A flat, strongly charged protein surface gives an antibody few pockets to fill. This site mixes acidic and basic side chains with small greasy patches, so a binder has to pair charges correctly, keep like charges apart and still cover the nonpolar spots. The target, listed simply as UDP-glucose, is a protein chain whose sequence matches the N-terminal part of UDP-glucose 6-dehydrogenase, the enzyme that oxidizes that sugar nucleotide. All structures and outcomes here are computed: none of these antibodies has been made or tested, and every effect on binding is a prediction.

Target sequence: MAPVQVKKICCIGAGYVGGPTCAVIALKCPDIQVTIVDLNQARVDAWNSPDFALPIYEPGLVDVVKEARGRNLFFSTDVDKGIQEADLIFVSVNTPTKKSGVGAGLLLT

The binder is an antibody Fv, made of the paired domains VH and VL, each numbered sequentially from its first residue.

Starting design: VH: DVQLQESGPGLVKPSQSLSLTCTVTGYSKIDEYSLNWIRQFPGNELEWMGYISLLGRIHYNPSLKSRISITRDTSKNQFFLQLNPVTTEDTATYYCARETGNIYGAAYWGQGTLVTVSA VL: DIKMTQSPSLMSASPGEKVTMTCSASSSLEVVYWYQQKPRSSPKPWIYLTSNLVSGVPARFSGSGSGTSYSLTISSMEAEDAATYYCQQRQSFPDTFGAGTKLEIK

This is the structural model for those sequences.
């Protein structure tokens, strides 16, 4: 089986698991483009806030967003485009716990 | 309030080293934002030379072929460009630029310093 | 490297005219950035994330585009808009700029 080169990841869900997890992927992998998609416009707007009024508090998360956002980390409500362009799709649903992501999954396109 | 100022020699001979300093003032610590070197050739073409991220990661333009070094000194709030060796094709206006937390790309630019490389 | 191609390299517009300039990329992008530069000045951030105006940029400016095709539009030219405009991508190292569009007032 030939190796798969992943250049674009789409993360479905910008909630408590998807947002921070995929932001860290973008930080660690600067050659991979990561787009986090969510239908909730207010949540996407918060992730894109110029003053870093992020919808989730995590120690160090602001620095991750400062380094990666606008370079290889993007937040969008255009779910269809994100899926269509992705080499790899990470599915993350909202959950109240940060220990595990319910519905998180891996889908090659 | 944030100000960037380039300093260094305006004239350098071919085959020598170009060294520039960017001093950042105005409530801005250089390890809180990514810092870029960008140059503009006499024909007005802009070239991104490289950057050092707030986390200390360094990326160089491959076109500079290991001639470039970018470093920072957080105790002096300065960061540095070295280009060695230089040719006349390195004649340009050199800018340092800070990225910002409000996502404008390279939001704060110095005024630029002209470096002429000639014998 | 992602090459950014701006067109036209030079254009003129009368006051009140609609101005559109383009920026194309050799590979698909998520966003571009635009800078305005006047003579003897450093470039200034102008439009970020394709379509958002930097604070203080007049509302007559707009940006649009997706994929490999992007544009900057001035709905009604003013004399102060005469400048050189550069587009930039920052998502694939090395960061790259277009060659610029010089806009003059007639």
């Amino acid at each position: 089986m030939a190796p798969v080169q992943v250049k674009k990841i789409c993360c479905i869900g910008a909630g408590y698991v998807g947002g921070p997890t995929c932001a860290v992927i973008a930080l660690k992998c600067p050659d991979i483009q990561v787009t986090i998609v969510d239908l909730n416009q207010a949540r996407v707007d918060a992730w894109n806030s110029p003053d870093f009024a992020l919808p989730i508090y995590e120690p160090g998360l602001v620095d991750v967003v400062k380094e990666a956002r606008g370079r290889n980390l993007f937040f969008s409500t255009d779910v269809d485009k994100g899926i269509q362009e992705a080499d790899l799709i990470f599915v993350s649903v909202n959950t109240p716990t940060k220990k595990s992501g319910v519905g998180a999954g891996l889908l090659l396109t | 309030d944030v100000q960037l100022q380039e300093s260094g020699p305006g004239l350098v001979k071919p085959s020598q080293s170009l060294s520039l300093t960017c001093t950042v003032t105005g409530y801005s610590k250089i390890d809180e934002y990514s810092l870029n070197w960008i140059r503009q050739f006499p024909g007005n073409e802009l070239e991104w030379m490289g950057y050092i991220s707030l986390l200390g990661r360094i990326h160089y333009n491959p076109s500079l072929k290991s001639r470039i070094s970018i470093t920072r000194d957080t105790s002096k709030n300065q960061f540095f460009l070295q280009l060695n060796p230089v040719t006349t094709e390195d004649t340009a206006t050199y800018y340092c630029a800070r990225e910002t937390g409000n996502i404008y790309g390279a939001a704060y630019w110095g005024q630029g310093t002209l470096v002429t490389v000639s014998a | 490297d992602i090459k950014m191609t701006q067109s036209p390299s030079l254009m003129s517009a009368s006051p009140g005219e609609k101005v559109t300039m383009t920026c194309s990329a050799s590979s698909s992008l998520e966003v571009v950035y635009w800078y305005q530069q006047k003579p003897r000045s450093s470039p200034k951030p102008w439009i970020y994330l394709t379509s958002n105006l930097v604070s203080g940029v007049p509302a007559r400016f707009s940006g649009s585009g997706s994929g490999t095709s992007y544009s900057l539009t001035i709905s009604s030219m003013e004399a102060e808009d005469a400048a050189t405009y550069y587009c930039q991508q920052r998502q694939s190292f090395p960061d790259t700029f277009g060659a610029g569009t010089k806009l003059e007032i007639k």

On the target, Asp63, Lys66 and Glu67 lie on a helix, with Leu27 and Lys28 on another; Arg69, Gly70 and Arg71 form a loop; Lys8, Gln33 and Phe74 sit on strands. In the starting model, VH covers the helices through its second CDR, while VL meets Arg71 and the strands. Each variant below is compared with the parent, the best design so far.

The first variant is VH S53V/VL R90K. In the parent, VH Ser53, in CDR-H2, hydrogen-bonds to target Glu67 and packs against it. VL Arg90, in CDR-L3, makes a backbone hydrogen bond to target Arg71 and lies against it, despite the like charges. Once both changes are made, the interaction with the target is predicted to be severely undermined, and the parent stays. The model finds no reliable placement for either new residue. Valine cannot replace serine's side-chain hydrogen bond, which may contribute.

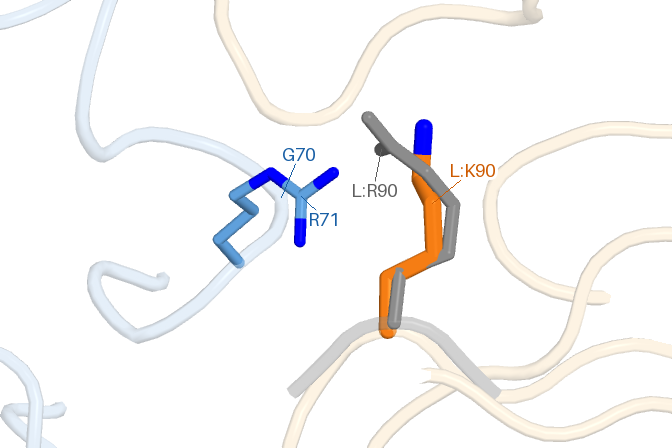
VL R90K laid onto the earlier design's pose, with the old side chain gray, the new one orange and target Gly70 and Arg71 blue. The close-ups each come from a single predicted structure, whose polar contacts are dashed; a bond that most other predictions lack is treated as absent in the text.

The next variant, VL Y33N/R90E/D95Q, changes three light-chain residues. Tyr33, in CDR-L1, hydrogen-bonds to the backbone of target Gly70; Arg90 keeps the contacts just described; Asp95, in CDR-L3, forms a salt bridge with target Arg71. The triple mutation is predicted to compromise affinity for the target by a large margin, so the parent is retained. None of the three new side chains is placed dependably. Glutamine is neutral and cannot keep Asp95's salt bridge, a plausible part of the loss.

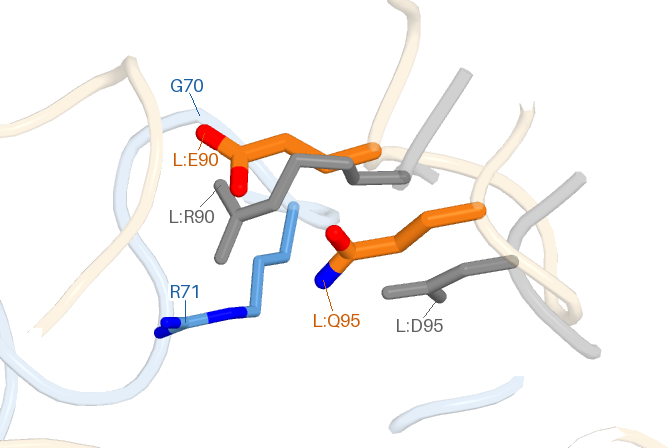
VL R90E and D95Q beside target Gly70 and Arg71.

Four changes make up VH R57I/N102Y with VL E30Q/F93R. VH Arg57 hydrogen-bonds to the backbone of target Leu27 and packs on that residue, near Lys28. VH Asn102, in CDR-H3, has no steady contact. VL Glu30 bridges to target Lys8, hydrogen-bonds to Gln33 and touches Phe74, though it sits near the acidic Glu85. VL Phe93 packs on target Arg71. The computed outcome is a heavily destabilized complex, and the parent is unchanged. No new contact can be read with confidence. Arginine at VL 93 would bring positive charge towards Arg71, one possible cause among four changes.

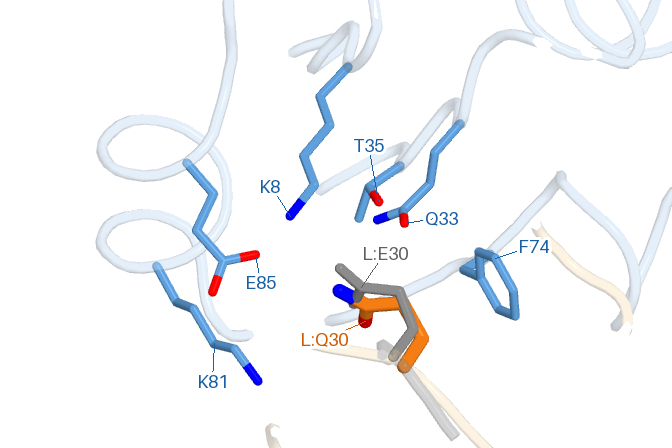
VL E30Q near target Lys8, Gln33, Thr35, Phe74, Lys81 and Glu85.

In VH L54Y/VL D95Y, the heavy-chain change replaces a CDR-H2 leucine that packs across target Asp63, Lys66 and Glu67. The light-chain change replaces the aspartate paired with Arg71. With both in place, the interaction is expected to be badly undermined, and the parent carries on. Neither tyrosine has a trustworthy position. Tyrosine at VL 95 lacks the negative charge that answers Arg71, which may weigh against it.

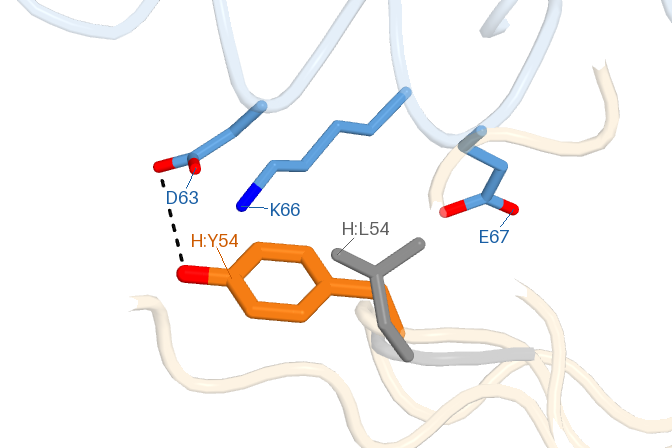
VH L54Y against target Asp63, Lys66 and Glu67.

The variant VH S34N/VL E30A joins a CDR-H1 change to a CDR-L1 change. VH Ser34 makes no steady contact in the parent; VL Glu30 still has its salt bridge to Lys8, its hydrogen bond to Gln33 and its packing on Phe74. The pair is predicted to boost affinity for the target greatly, and this variant becomes the parent. VH Asn34 now hydrogen-bonds to the backbone of target Glu67, while VL Ala30 keeps only the packing on Phe74. Nearby, VH Leu55 shifts from Glu67 to Asp63 while staying on Leu27, and VH His59 and VL Phe93 reach Pro30. The new asparagine hydrogen bond is a likely contributor, but the two changes are not separated.

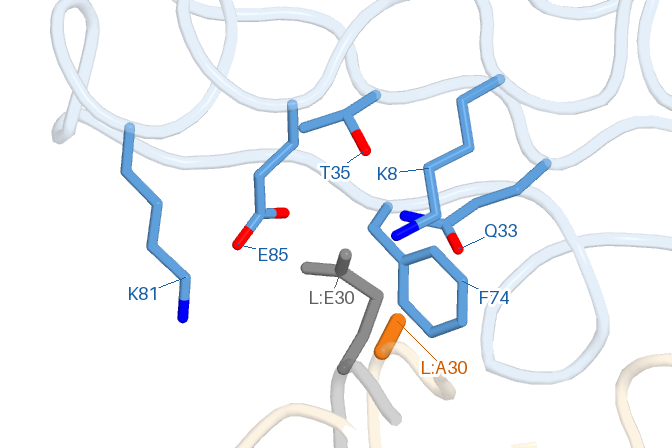
VL E30A near target Lys8, Gln33, Thr35, Phe74, Lys81 and Glu85.

Next comes VH L55N/I103V with VL R90W. VH Leu55 packs on target Leu27 and Asp63; VH Ile103 has no steady contact in this parent; VL Arg90 retains its backbone hydrogen bond to Arg71 and its packing there. The predicted outcome is a strongly destabilized complex, so the parent holds. VH Asn55 hydrogen-bonds to Glu67 but leaves Leu27 and Asp63. VH Val103 packs on Arg69, and VL Trp90 keeps both Arg71 contacts while adding a side-chain hydrogen bond to the backbone of Gly70. Giving up nonpolar cover over Leu27 may cost more than these additions bring.

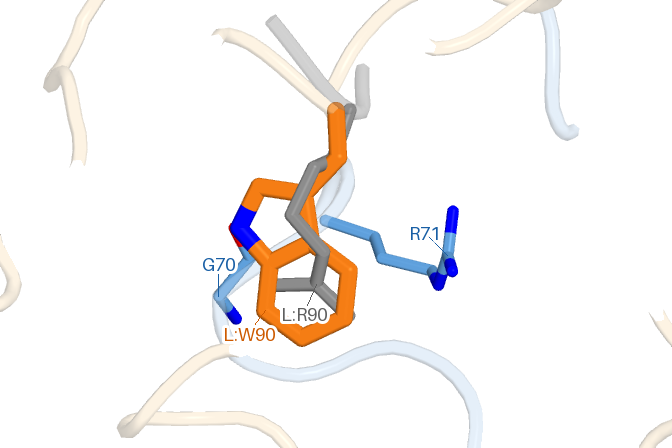
VL R90W beside target Gly70 and Arg71.

The variant VH E32K/N36R/L55I with VL S28V alters both chains. VH Glu32 makes only a marginal contact with target Lys66, VH Asn36 hydrogen-bonds to Arg71, and VH Leu55 covers Leu27 and Asp63. VL Ser28 hydrogen-bonds to Lys8. After these changes the interaction is predicted to be drastically undermined, and the parent remains. The model leaves all four replacements without a dependable position. Lysine near Lys66 and arginine near Arg71 would add like charges, a reasonable suspect for the loss.

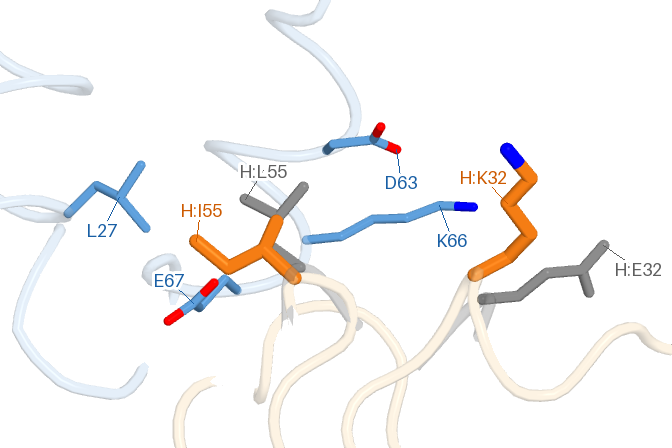
VH L55I and E32K near target Leu27, Asp63, Lys66 and Glu67.

With VH L55Y/VL Q91D, one change again falls on the leucine over Leu27 and Asp63. The other falls on VL Gln91, in CDR-L3, which hydrogen-bonds to target Gln33. The double mutation is modelled as compromising affinity severely; the parent is kept. VH Tyr55 actually gains contacts, packing on Leu27, Asp63 and Glu67 and hydrogen-bonding to the backbone of Val64. VL Asp91, however, only grazes Gln33 and Arg71, and Arg90's backbone hydrogen bond to Arg71 disappears. The lost Gln91–Gln33 hydrogen bond may matter, although the tyrosine is not cleared of blame.

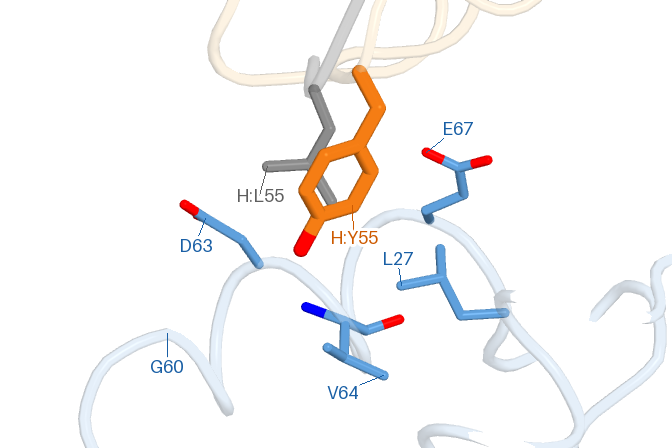
VH L55Y near target Leu27, Gly60, Asp63, Val64 and Glu67.

VH L55K/VL S28T/D95L touches three contacts already met: Leu55 on Leu27 and Asp63, Ser28 with Lys8, and Asp95 with Arg71. The complex is predicted to be greatly destabilized, and the parent stands. VH Lys55 forms a salt bridge with Asp63 but abandons Leu27; VL Thr28 scarcely meets Lys8; VL Leu95 has no steady contact. VH Glu99, in CDR-H3, also loses its salt bridge with Arg71. Target Arg71 is thus left without two acidic partners, a likely source of the weakness.

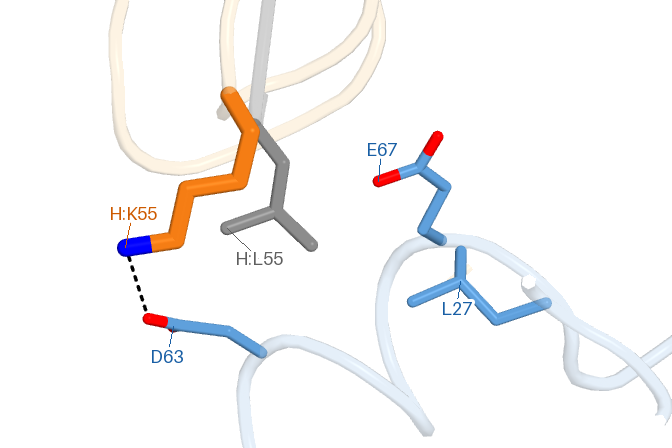
VH L55K near target Leu27, Asp63 and Glu67.

In VH N34K/Y51W/G101Q with VL R90T, Asn34 is the residue bonded to the backbone of target Glu67, and Tyr51 packs on Arg71. VH Gly101 has slight contact with Phe52 and Arg69, while VL Arg90 lies on Arg71. Together these changes are expected to undermine the interaction profoundly, leaving the parent in place. VH Lys34 retains the hydrogen bond and packs on Glu67, but its charge now sits close to Arg71. Trp51 still packs on Arg71, Gln101 packs on Phe52, and Thr90 keeps only the backbone hydrogen bond. VH Arg57 loses a salt bridge with Glu67. Lysine's like charge near Arg71 is a plausible drawback.

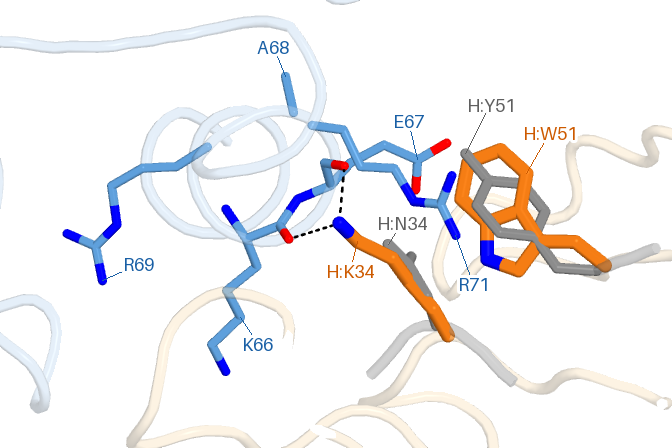
VH N34K and Y51W near target Lys66, Glu67, Ala68, Arg69 and Arg71.

The variant VH Y33S/N34S/R57I/N102Y stays within the heavy chain. In the parent, Tyr33 packs on target Lys66, Asn34 bonds to the backbone of Glu67, and Arg57 packs on Leu27 and forms a salt bridge with Glu67. Asn102 has no steady contact. The quadruple mutation is predicted to compromise affinity very heavily, and the parent is unaltered. None of the new contacts can be assigned reliably. Isoleucine has no charge with which to answer Glu67, so the missing salt bridge may be part of the cause.

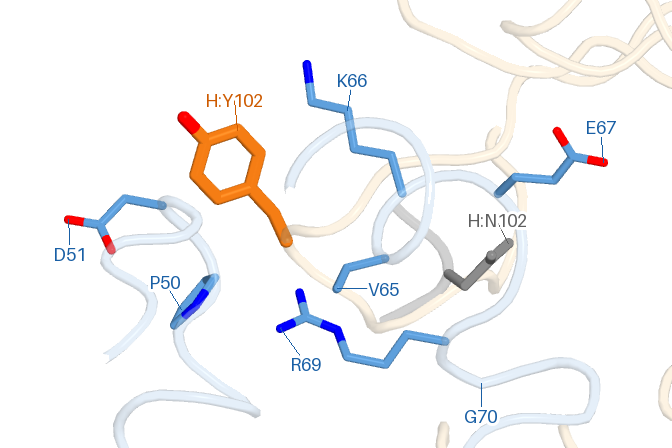
VH N102Y laid onto the earlier design's pose, near target Pro50, Asp51, Val65, Lys66, Glu67, Arg69 and Gly70.

VH L55M/VL Q91R pairs a change over target Leu27 and Asp63 with one at the residue bonded to Gln33. The computed complex is destabilized, plainly though less drastically than in the preceding variant, and the parent continues. VH Met55 keeps both of leucine's contacts. VL Arg91 packs on Gln33 and hydrogen-bonds to the backbone of Asp31, but the hydrogen bond to Gln33 is gone, as is VH His59's packing on Pro30. These modest differences do not fully explain the decline.

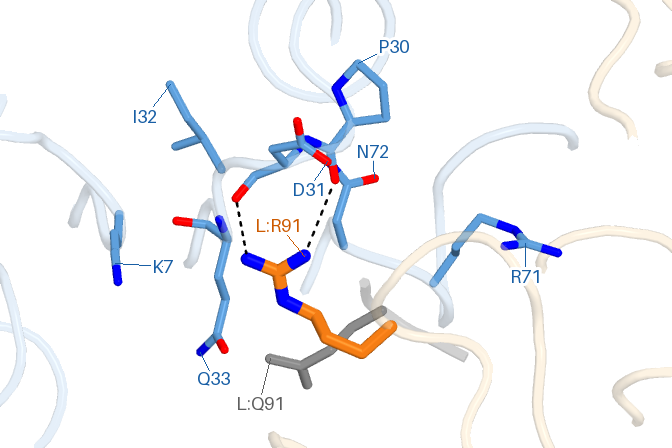
VL Q91R near target Lys7, Pro30, Asp31, Ile32, Gln33, Arg71 and Asn72.

In VH T100S/Y104P with VL R90I, the two CDR-H3 residues have no steady contact in the parent, whereas VL Arg90 both bonds to and packs on target Arg71. With the three changes made, the interaction is predicted to be clearly strengthened, and this variant becomes the parent. VH Ser100 remains without steady contact, and Pro104 packs on Gly70. VL Ile90 keeps the backbone hydrogen bond and the packing on Arg71. VH Glu32 gains a backbone hydrogen bond to Lys66, while His59 leaves Pro30. Removing a like charge beside Arg71 may help, though neutral tryptophan and threonine appeared there in weaker variants alongside other changes.

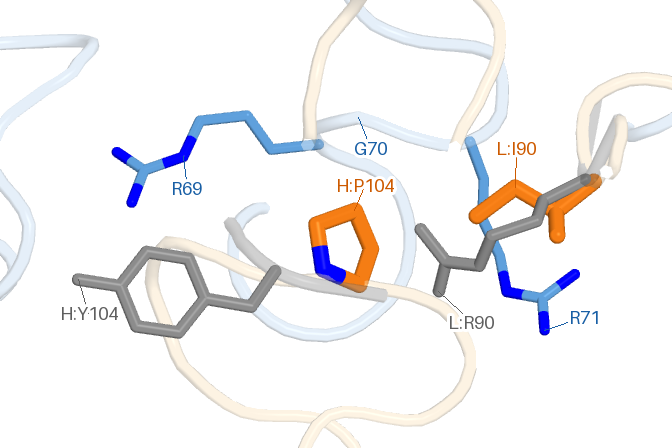
VH Y104P and VL R90I near target Arg69, Gly70 and Arg71, with the old binder laid onto the new pose.

The next variant is VH E99Y with VL Q91H/I90D. VH Glu99 holds target Arg71 by a salt bridge, VL Gln91 hydrogen-bonds to Gln33, and VL Ile90 bonds through its backbone to Arg71 and packs on it. This combination is predicted to compromise affinity to a large degree, so the parent survives. VH Tyr99 has no steady contact. VL His91 just brushes Arg71, and Asp90 still packs there but lacks the backbone hydrogen bond. Losing Glu99's charge pairing is a likely contributor.

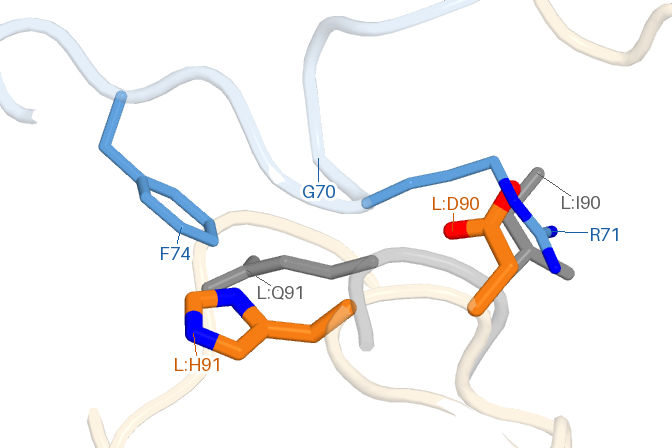
VL Q91H and I90D near target Gly70, Arg71 and Phe74, with the old binder laid onto the new pose.

VH L54A/R57L with VL I90Y changes the leucine spanning Asp63, Lys66 and Glu67, the arginine joined to Glu67 and the isoleucine on Arg71. The modelled result is a sharply destabilized complex, and the parent is kept. All three replacements lack a dependable placement. Alanine is much smaller than leucine and can cover less of the helix, which may be one reason.

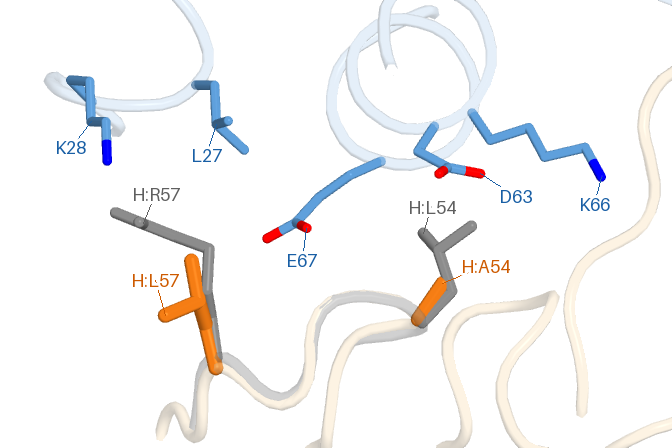
VH R57L and L54A near target Leu27, Lys28, Asp63, Lys66 and Glu67.

The variant VH I30V/E32D/N102E/P104Y lies wholly in the heavy chain. Ile30 has no steady contact; Glu32 makes a backbone hydrogen bond to target Lys66; Asn102 packs on Pro50; Pro104 packs on Gly70. Once these changes are made, the interaction is predicted to be clearly strengthened, and the variant becomes the parent. Val30 still makes no steady contact, Asp32 preserves the backbone hydrogen bond, and Glu102 is only marginally in touch with Pro50. Tyr104 packs on Arg69 and Gly70 and hydrogen-bonds to Arg69. That added polar and aromatic contact may help; the starting design had tyrosine here too, but without steady contact.

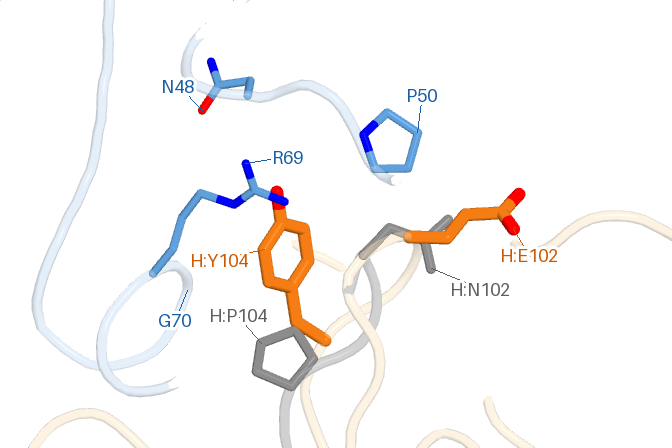
VH P104Y and N102E near target Asn48, Pro50, Arg69 and Gly70.

This variant is the best overall, and is predicted to bind far better than the starting design. It differs from the start by VH I30V/E32D/S34N/T100S/N102E and VL E30A/R90I.

Final design: VH: DVQLQESGPGLVKPSQSLSLTCTVTGYSKVDDYNLNWIRQFPGNELEWMGYISLLGRIHYNPSLKSRISITRDTSKNQFFLQLNPVTTEDTATYYCARESGEIYGAAYWGQGTLVTVSA VL: DIKMTQSPSLMSASPGEKVTMTCSASSSLAVVYWYQQKPRSSPKPWIYLTSNLVSGVPARFSGSGSGTSYSLTISSMEAEDAATYYCQQIQSFPDTFGAGTKLEIK

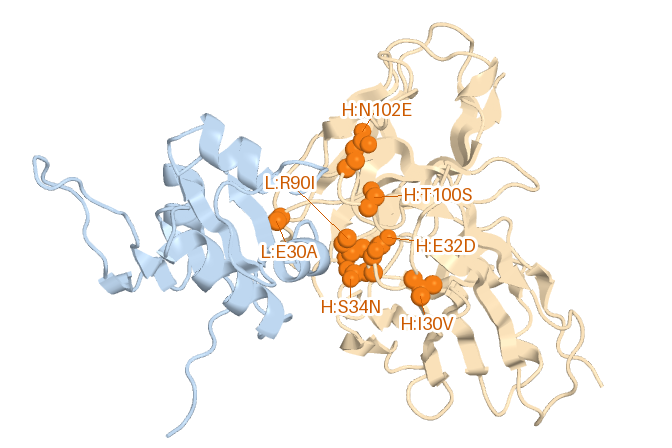
The whole final complex, with the target pale blue, the binder pale orange and the side chains that differ from the start shown as orange spheres.

The predictions favor a binder that gives target Arg71 acidic partners. VH Glu99 and VL Asp95 both fill that role, and every variant that replaces either one fares much worse, always in company with other changes. Beside them, VL 90 appears to suit a nonpolar isoleucine that keeps its backbone hydrogen bond to Arg71. Other residues there, charged or neutral, appear only in losing combinations, so neutrality alone is not a sufficient rule.

On the helices, the favored pattern is a small polar Ser53, a broad nonpolar Leu54, a nonpolar Leu55 over Leu27 and Asp63, and a basic Arg57 facing Glu67, all in VH. Substitutes at these positions fare worse, though never tested alone; at position 55, even tyrosine and methionine, which keep the leucine's contacts, sit in losing variants. VH Asn34 adds a side-chain hydrogen bond to the backbone of Glu67, and lysine or serine there appears only in weaker variants. VH Tyr104 can serve Arg69 and Gly70 once the surrounding interface allows it.

On the strands, VL Gln91 should keep its hydrogen bond to Gln33, since aspartate, arginine and histidine all lose it. Small alanine at VL 30 is compatible with strong predicted binding despite giving up a salt bridge to Lys8. What to avoid is extra positive charge near Lys66 or Arg71, loss of the acids that pair with Arg71, and the assumption that more contacts always mean a better binder.